Reshaping a nanobody's interface with a Helicobacter acyl carrier protein

The starting design is a 126-residue nanobody directed at an acyl carrier protein from Helicobacter.

Target sequence: MEIVEKLFQEIGREDVTRDMEDLLEDGIIDSVDVIAFLSAAEKYYNKPISADFIEFDSFSNFANIRAMLDRALQGQ

Starting nanobody: QVQLVESGGGPVEAGGSLRLSCAASGRTSSNFYVAWFRQAPGKEREFLSVLLWALGLTSIADSVKGRFTMSRDPAKITVYLQMNGLKPEDTAVYYCAAAKSFRGKSYSDYTSYDDWGQGTQVTVSS

All structures and effects here come from computer prediction, and none is confirmed by experiment. Numbering runs sequentially along each chain, not by an antibody scheme.

The nanobody engages the target with all three binding loops. CDR1 sits by the target's Ala51 and Asp52, while CDR2 covers a largely hydrophobic patch including Val34, Ile35 and Ile54. CDR3 reaches from Asp52 past Pro48 to the helix bearing Ser39 and Glu42. Each step makes substitutions in the current lead, initially this design, and is judged against it.

1. Thr58Ala, Phe102Leu and Ser108Asn come first. Thr58 grazes the target, Phe102 packs against target Ser39 and Glu42, and Ser108 has no steady partner. With these substitutions, predicted affinity falls. Ala58 gains a backbone hydrogen bond to target Ser31, but Leu102 keeps only its backbone bond to Glu42. Leucine may cover this helix less well than a flat aromatic ring.

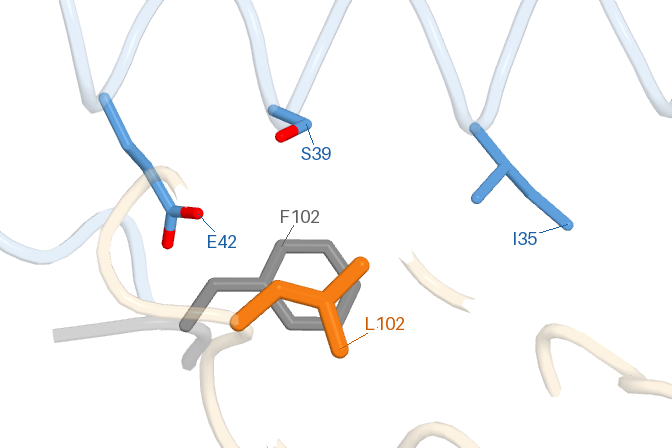
Phe102Leu near target Ile35, Ser39 and Glu42, with the old side chain gray, the new one orange and target residues blue. Only one of the repeated predictions is pictured each time, with dashes for its possible hydrogen bonds; the text follows the consensus of the predictions, so the two can differ.

2. Val50Ser, Arg103Met and Ser106Asp alter a valine packed on target Ile35, an arginine whose backbone bonds to Glu42, and a serine brushing Ser39 and Lys43. The computed verdict is reduced binding. Met103 adds packing on target Pro48, but Ser50 hardly reaches Ile35, Asp106 has no steady contact, and the binder's Phe102 loses its packing. Thinner hydrophobic cover is a plausible cause.

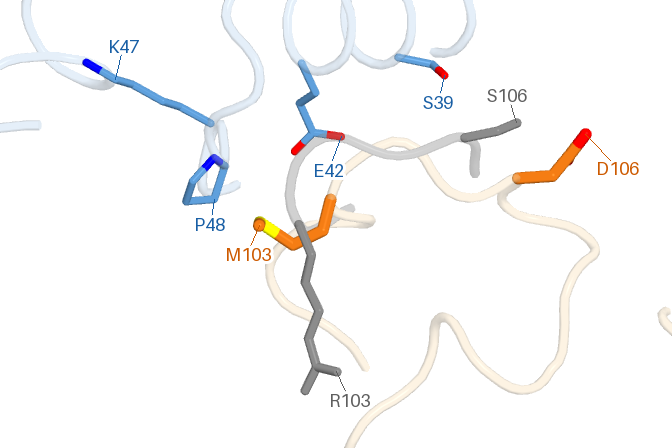
Arg103Met and Ser106Asp with target Ser39, Glu42, Lys47 and Pro48.

3. Asn31Lys and Tyr33Trp change two residues resting on target Ala51; Asn31 also bonds to its backbone, and Tyr33 touches Leu38. When they are applied, modelled contact with the target should weaken greatly. No reliable binding arrangement emerges. Both side chains grow, so crowding is possible.

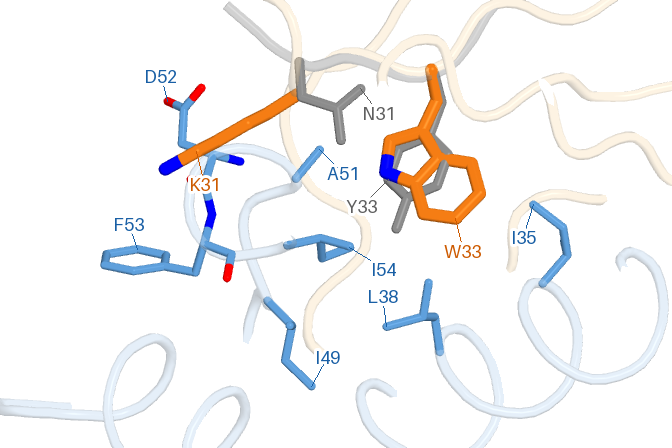
Tyr33Trp and Asn31Lys laid onto the earlier pose, near target Leu38, Ala51 and Asp52.

4. Thr58Ala returns with Tyr107Val and Thr111Asp. Thr58 grazes the target, Tyr107 packs on target Ile35 and Ser39 and bonds to Ser39 through its backbone, and Thr111 has no steady contact. With this trio, predicted affinity rises, and it becomes the current lead. Ala58 and Val107 touch the target only lightly and Asp111 has no steady partner, so the contacts do not explain the gain.

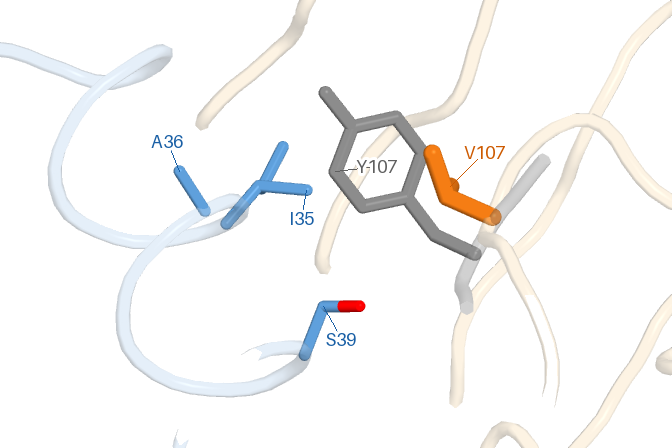
Tyr107Val beside target Ile35, Ala36 and Ser39.

5. Asn31Val, Leu52Tyr and Lys100Phe follow. Asn31 bonds to the backbone of target Ala51 and Ile54, Leu52 packs on Ile54, and Lys100 makes a backbone bond with Ala51 and a salt bridge with Asp52. The verdict is greatly reduced predicted binding. The variant finds no dependable pose. Valine lacks asparagine's hydrogen-bonding amide, and the added rings may not fit.

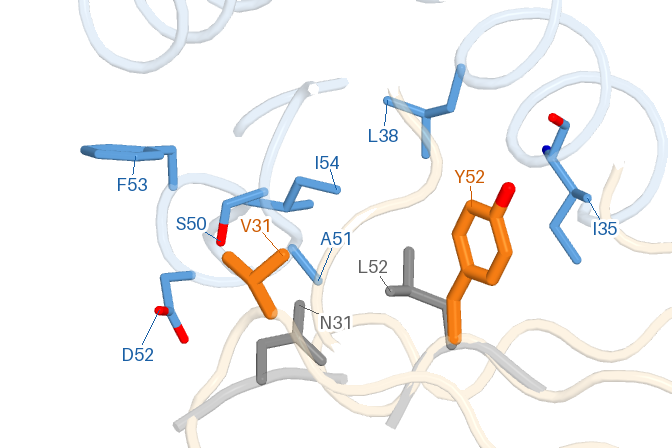
Leu52Tyr and Asn31Val laid onto the earlier pose, near target Ala51, Asp52 and Ile54.

6. Lys100Leu and Arg103Asn replace the lysine paired with target Asp52 and the arginine whose backbone meets Glu42. When both are applied, modelled contact should strengthen, making this the current lead. The backbone bonds to target Ala51 and Glu42 survive, while the salt bridge goes. Such bonds can outlast a change of side chain, but the source of the gain is unclear.

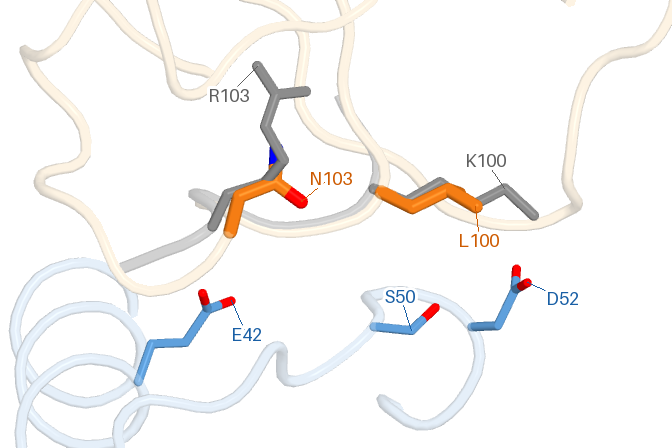
Lys100Leu and Arg103Asn with target Glu42, Ser50 and Asp52.

7. Leu55Asp, Gly104Met and Ser106Trp affect a leucine packed on target Ile54 and Phe56, a glycine bonded to Glu42, and a serine skimming Ser39 and Lys43. With them, predicted affinity falls steeply. The binder cannot be placed with confidence. Aspartate probably suits the hydrophobic patch poorly, and the bulkier residues may disturb CDR3.

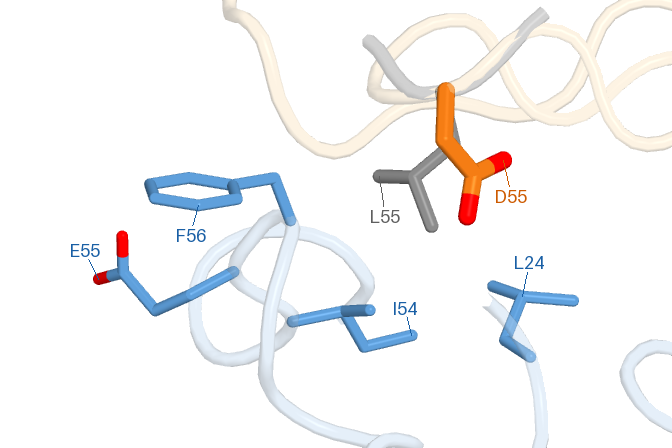
Leu55Asp laid onto the earlier pose, near target Leu24, Ile54, Glu55 and Phe56.

8. Ser29Asn and Ser30Lys change neighbors facing target Asp52: Ser29 hydrogen-bonds to it and Ser30 just reaches it. The computed verdict is reduced binding. Lys30 packs on Asp52 and the binder's Arg27 gains a salt bridge there, but Asn29 loses contact and Asn31 loses its bond to target Ile54. Charge pairing apparently fails to replace the original hydrogen bonds.

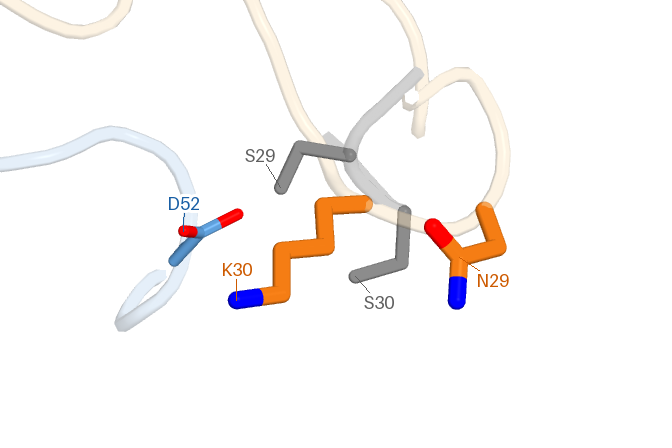
Ser30Lys and Ser29Asn around target Asp52.

9. Leu100Ala and Ser106Val alter the backbone partner of target Ala51 and the serine near Ser39 and Lys43. When they are applied, modelled contact should weaken sharply. Ala100 keeps the backbone bond and Val106 still brushes Ser39, so the contacts give little account of so large a loss.

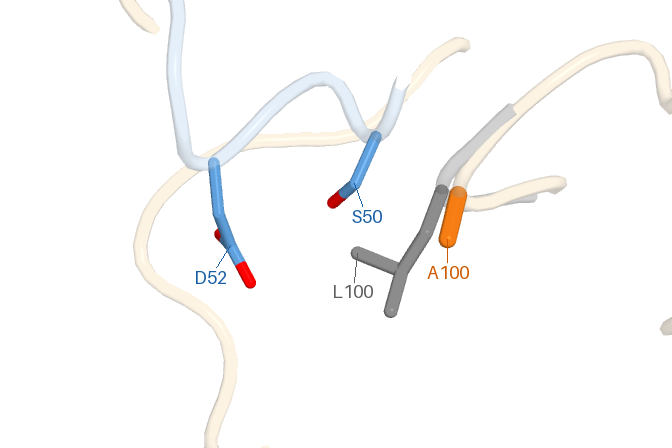
Leu100Ala next to target Ser50 and Asp52.

10. Ser29Lys, Leu100Met and Lys105Glu come next. Ser29 bonds to target Asp52, Leu100 bonds to Ala51, and Lys105 grazes Ser39 and Lys43. With these changes, predicted affinity falls. Met100 adds packing on Asp52 and Glu105 stays peripheral, but Lys29 has no steady partner, and the binder's Asn31 and Leu55 release target Ile54. A short hydroxyl may suit position 29 better than a long, charged chain.

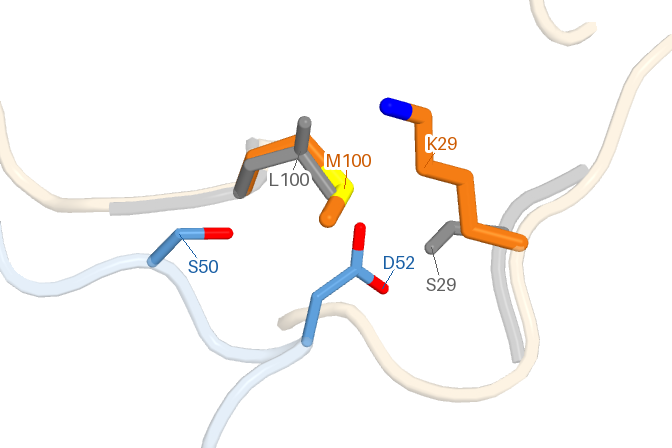
Leu100Met and Ser29Lys with target Ser50 and Asp52.

11. Ser59Arg and Ser101Thr enlarge two serines, the first packed on target Val32 and Ile35, the second on Pro48. The verdict is much reduced predicted binding. Arg59 retains only Val32. Thr101 adds contact with target Ser50, but neighboring Phe102 stops packing on Glu42. Either site may lack room for a larger residue.

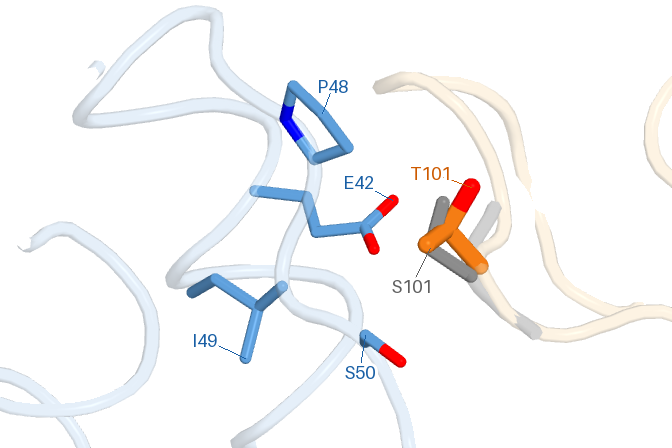
Ser101Thr among target Glu42, Pro48, Ile49 and Ser50.

12. Ser101Pro and Gly104Asp replace the serine on target Pro48 and the glycine bonded to Glu42. When they are applied, modelled contact should weaken greatly. The binder adopts another pose, with Pro101 lacking steady contact and Asp104 forming a salt bridge to target Lys43. Adding proline and removing glycine both restrict the backbone, which may reshape CDR3.

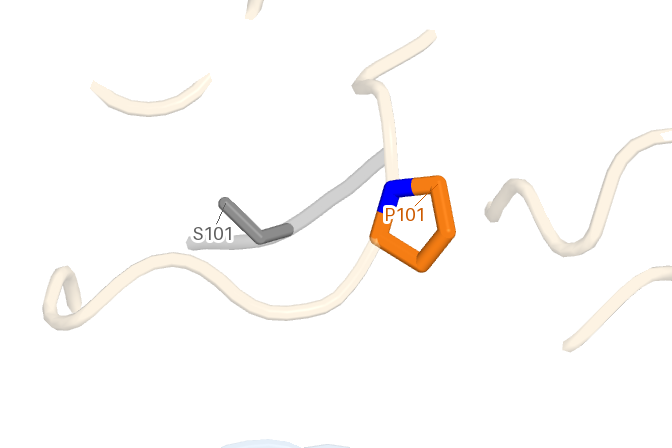
Ser101Pro, with the old binder laid onto the new pose and no target residue near enough to draw.

13. Leu100Lys and Ser108Asn change the backbone partner of target Ala51 and a serine without steady contact. With this pair, predicted affinity rises, giving a new current lead. Lys100 restores the salt bridge to target Asp52, Phe102 extends to Leu38, and Val107 packs on and bonds to Ser39. The charge pair probably helps, though step 6 improved without it and Asn108, still lacking a partner, could act indirectly.

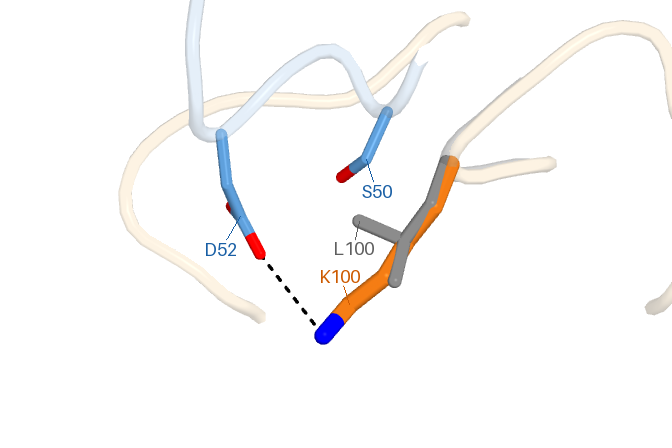
Leu100Lys beside target Ser50 and Asp52.

14. Leu52Ile, Phe102Leu and Ser106Arg are combined. Leu52 packs on target Ile54, Phe102 covers Leu38, Ser39 and Glu42, and Ser106 skims Ser39 and Lys43. The computed verdict is greatly reduced binding. Ile52 shifts to target Val34, Leu102 keeps only its backbone bond, and Arg106 has no steady contact. The binder's Ser59 also loses its packing, suggesting a poorer fit across both loops.

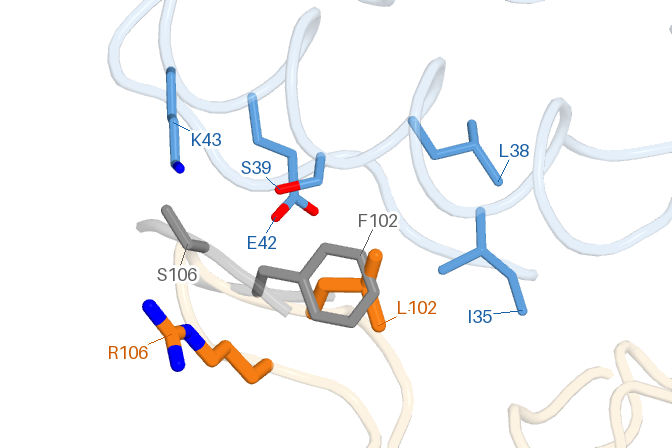
Phe102Leu and Ser106Arg along target Leu38, Ser39, Glu42 and Lys43.

15. Ser29Lys, Tyr33Asp and Gly104Asn alter residues that meet target Asp52, Ala51 and Glu42, respectively. When they are applied, modelled contact should weaken. The pose changes: Lys29 has no steady partner, Asp33 bonds to target Ser31, and Asn104 bonds to target Gly27. These new bonds seem a poor exchange for the original anchors.

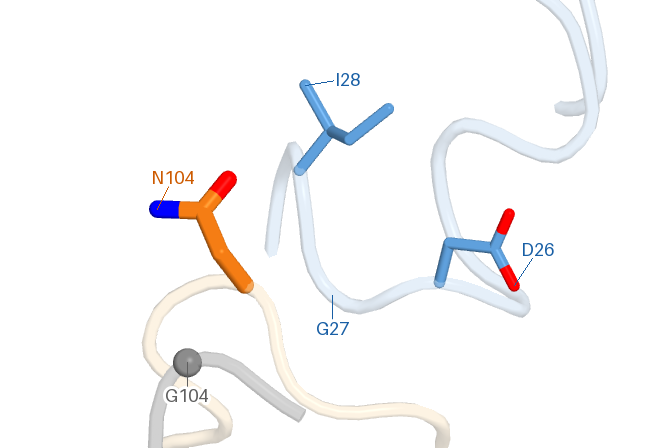
Gly104Asn near target Asp26, Gly27 and Ile28, with the old binder laid onto the new pose.

16. Val34Met and Phe102Leu change a binder valine without steady contact and the ring covering target Leu38, Ser39 and Glu42. With them, predicted affinity falls steeply. Met34 gains no partner, Leu102 packs only on Ser39, and the binder's Val50 and Ser59 slip off target Ile35. The missing ring is again a suspect, though methionine could disturb the nanobody internally.

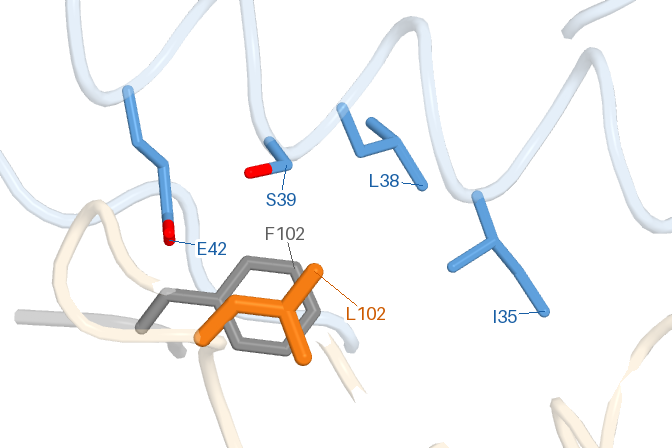
Phe102Leu against target Ile35, Leu38, Ser39 and Glu42.

17. Leu52Ile and Phe102Leu now appear as a pair, replacing side chains packed on target Ile54 and on the Leu38 to Glu42 stretch. The verdict is much reduced predicted binding. Ile52 touches target Ile35 and Ile54, but Leu102 loses its packing, and the binder's Val50 and Ser59 leave Ile35. A large loss therefore occurs without the Ser106Arg of step 14.

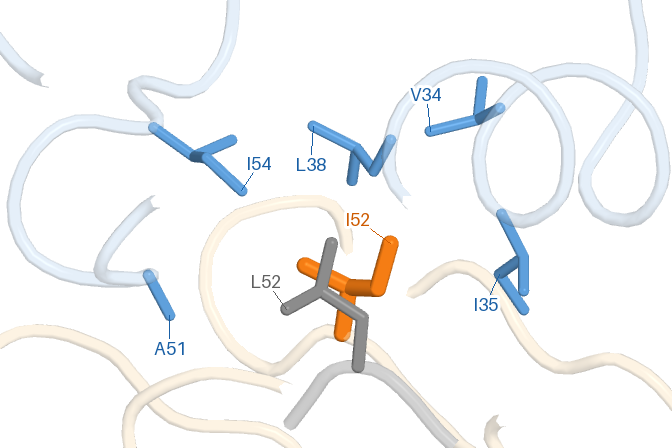
Leu52Ile among target Val34, Ile35, Leu38 and Ile54.

18. Leu52Ile and Ser106Arg change the leucine on target Ile54 and the serine near Ser39 and Lys43. When they are applied, modelled contact should weaken sharply. Ile52 moves to target Ile35, Arg106 merely brushes Ser39, and the binder's Val107 loses its hold on Ser39. Isoleucine branches closer to the backbone than leucine and may fit poorly here, although it is never tested alone.

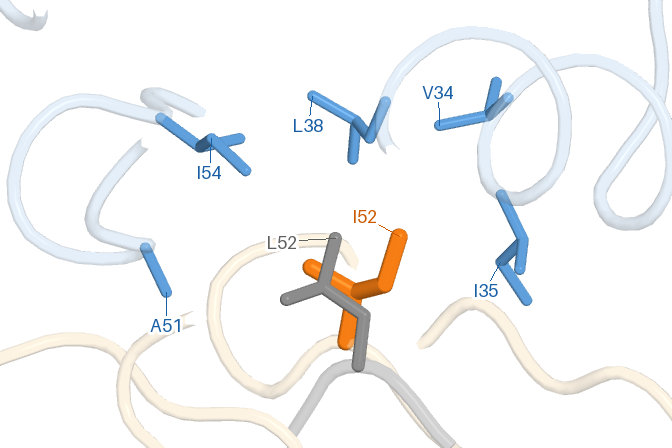
Leu52Ile with target Val34, Ile35, Ala51 and Ile54.

The best design overall comes from step 13. It carries Thr58Ala, Arg103Asn, Tyr107Val, Ser108Asn and Thr111Asp, with position 100 back to lysine. Its interface is confidently modelled, and its predicted binding is far better than the starting design's.

Final nanobody: QVQLVESGGGPVEAGGSLRLSCAASGRTSSNFYVAWFRQAPGKEREFLSVLLWALGLASIADSVKGRFTMSRDPAKITVYLQMNGLKPEDTAVYYCAAAKSFNGKSVNDYDSYDDWGQGTQVTVSS

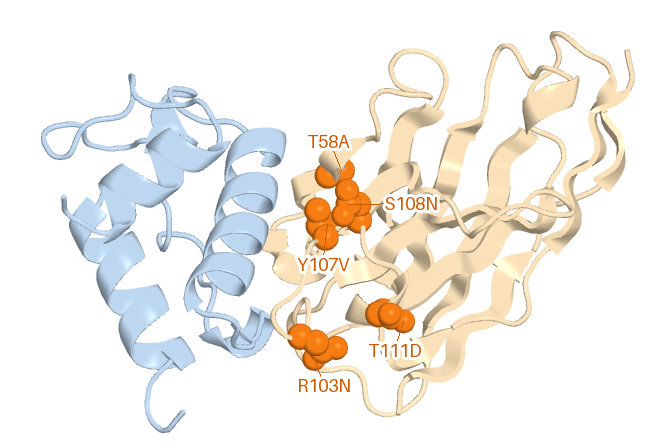
The whole final complex, with the target pale blue, the binder pale orange and side chains that differ from the start as orange spheres.

What does this target want? Because substitutions always come in groups, individual preferences remain inferences. Over the target's Val34, Ile35 and Ile54, the predictions favor the binder's aliphatic Val50, Leu52, Leu55 and Leu57, with a small Ser59 alongside. At target Ala51 and Asp52, they favor hydrogen bonds from Ser29 and Asn31, packing from Tyr33, and a backbone bond from position 100, preferably a lysine that also pairs with the aspartate.

Along target Leu38, Ser39 and Glu42, they favor an aromatic Phe102, flanked by a small Ser101 on Pro48 and by Asn103 and a flexible Gly104, whose backbones bond to Glu42. Valine suffices at binder position 107.

The predictions disfavor variants with leucine at binder position 102, isoleucine or tyrosine at 52, charge at 55, or larger residues at 29, 101, 104 and 106. They also warn against gaining a salt bridge while giving up established packing and hydrogen bonds.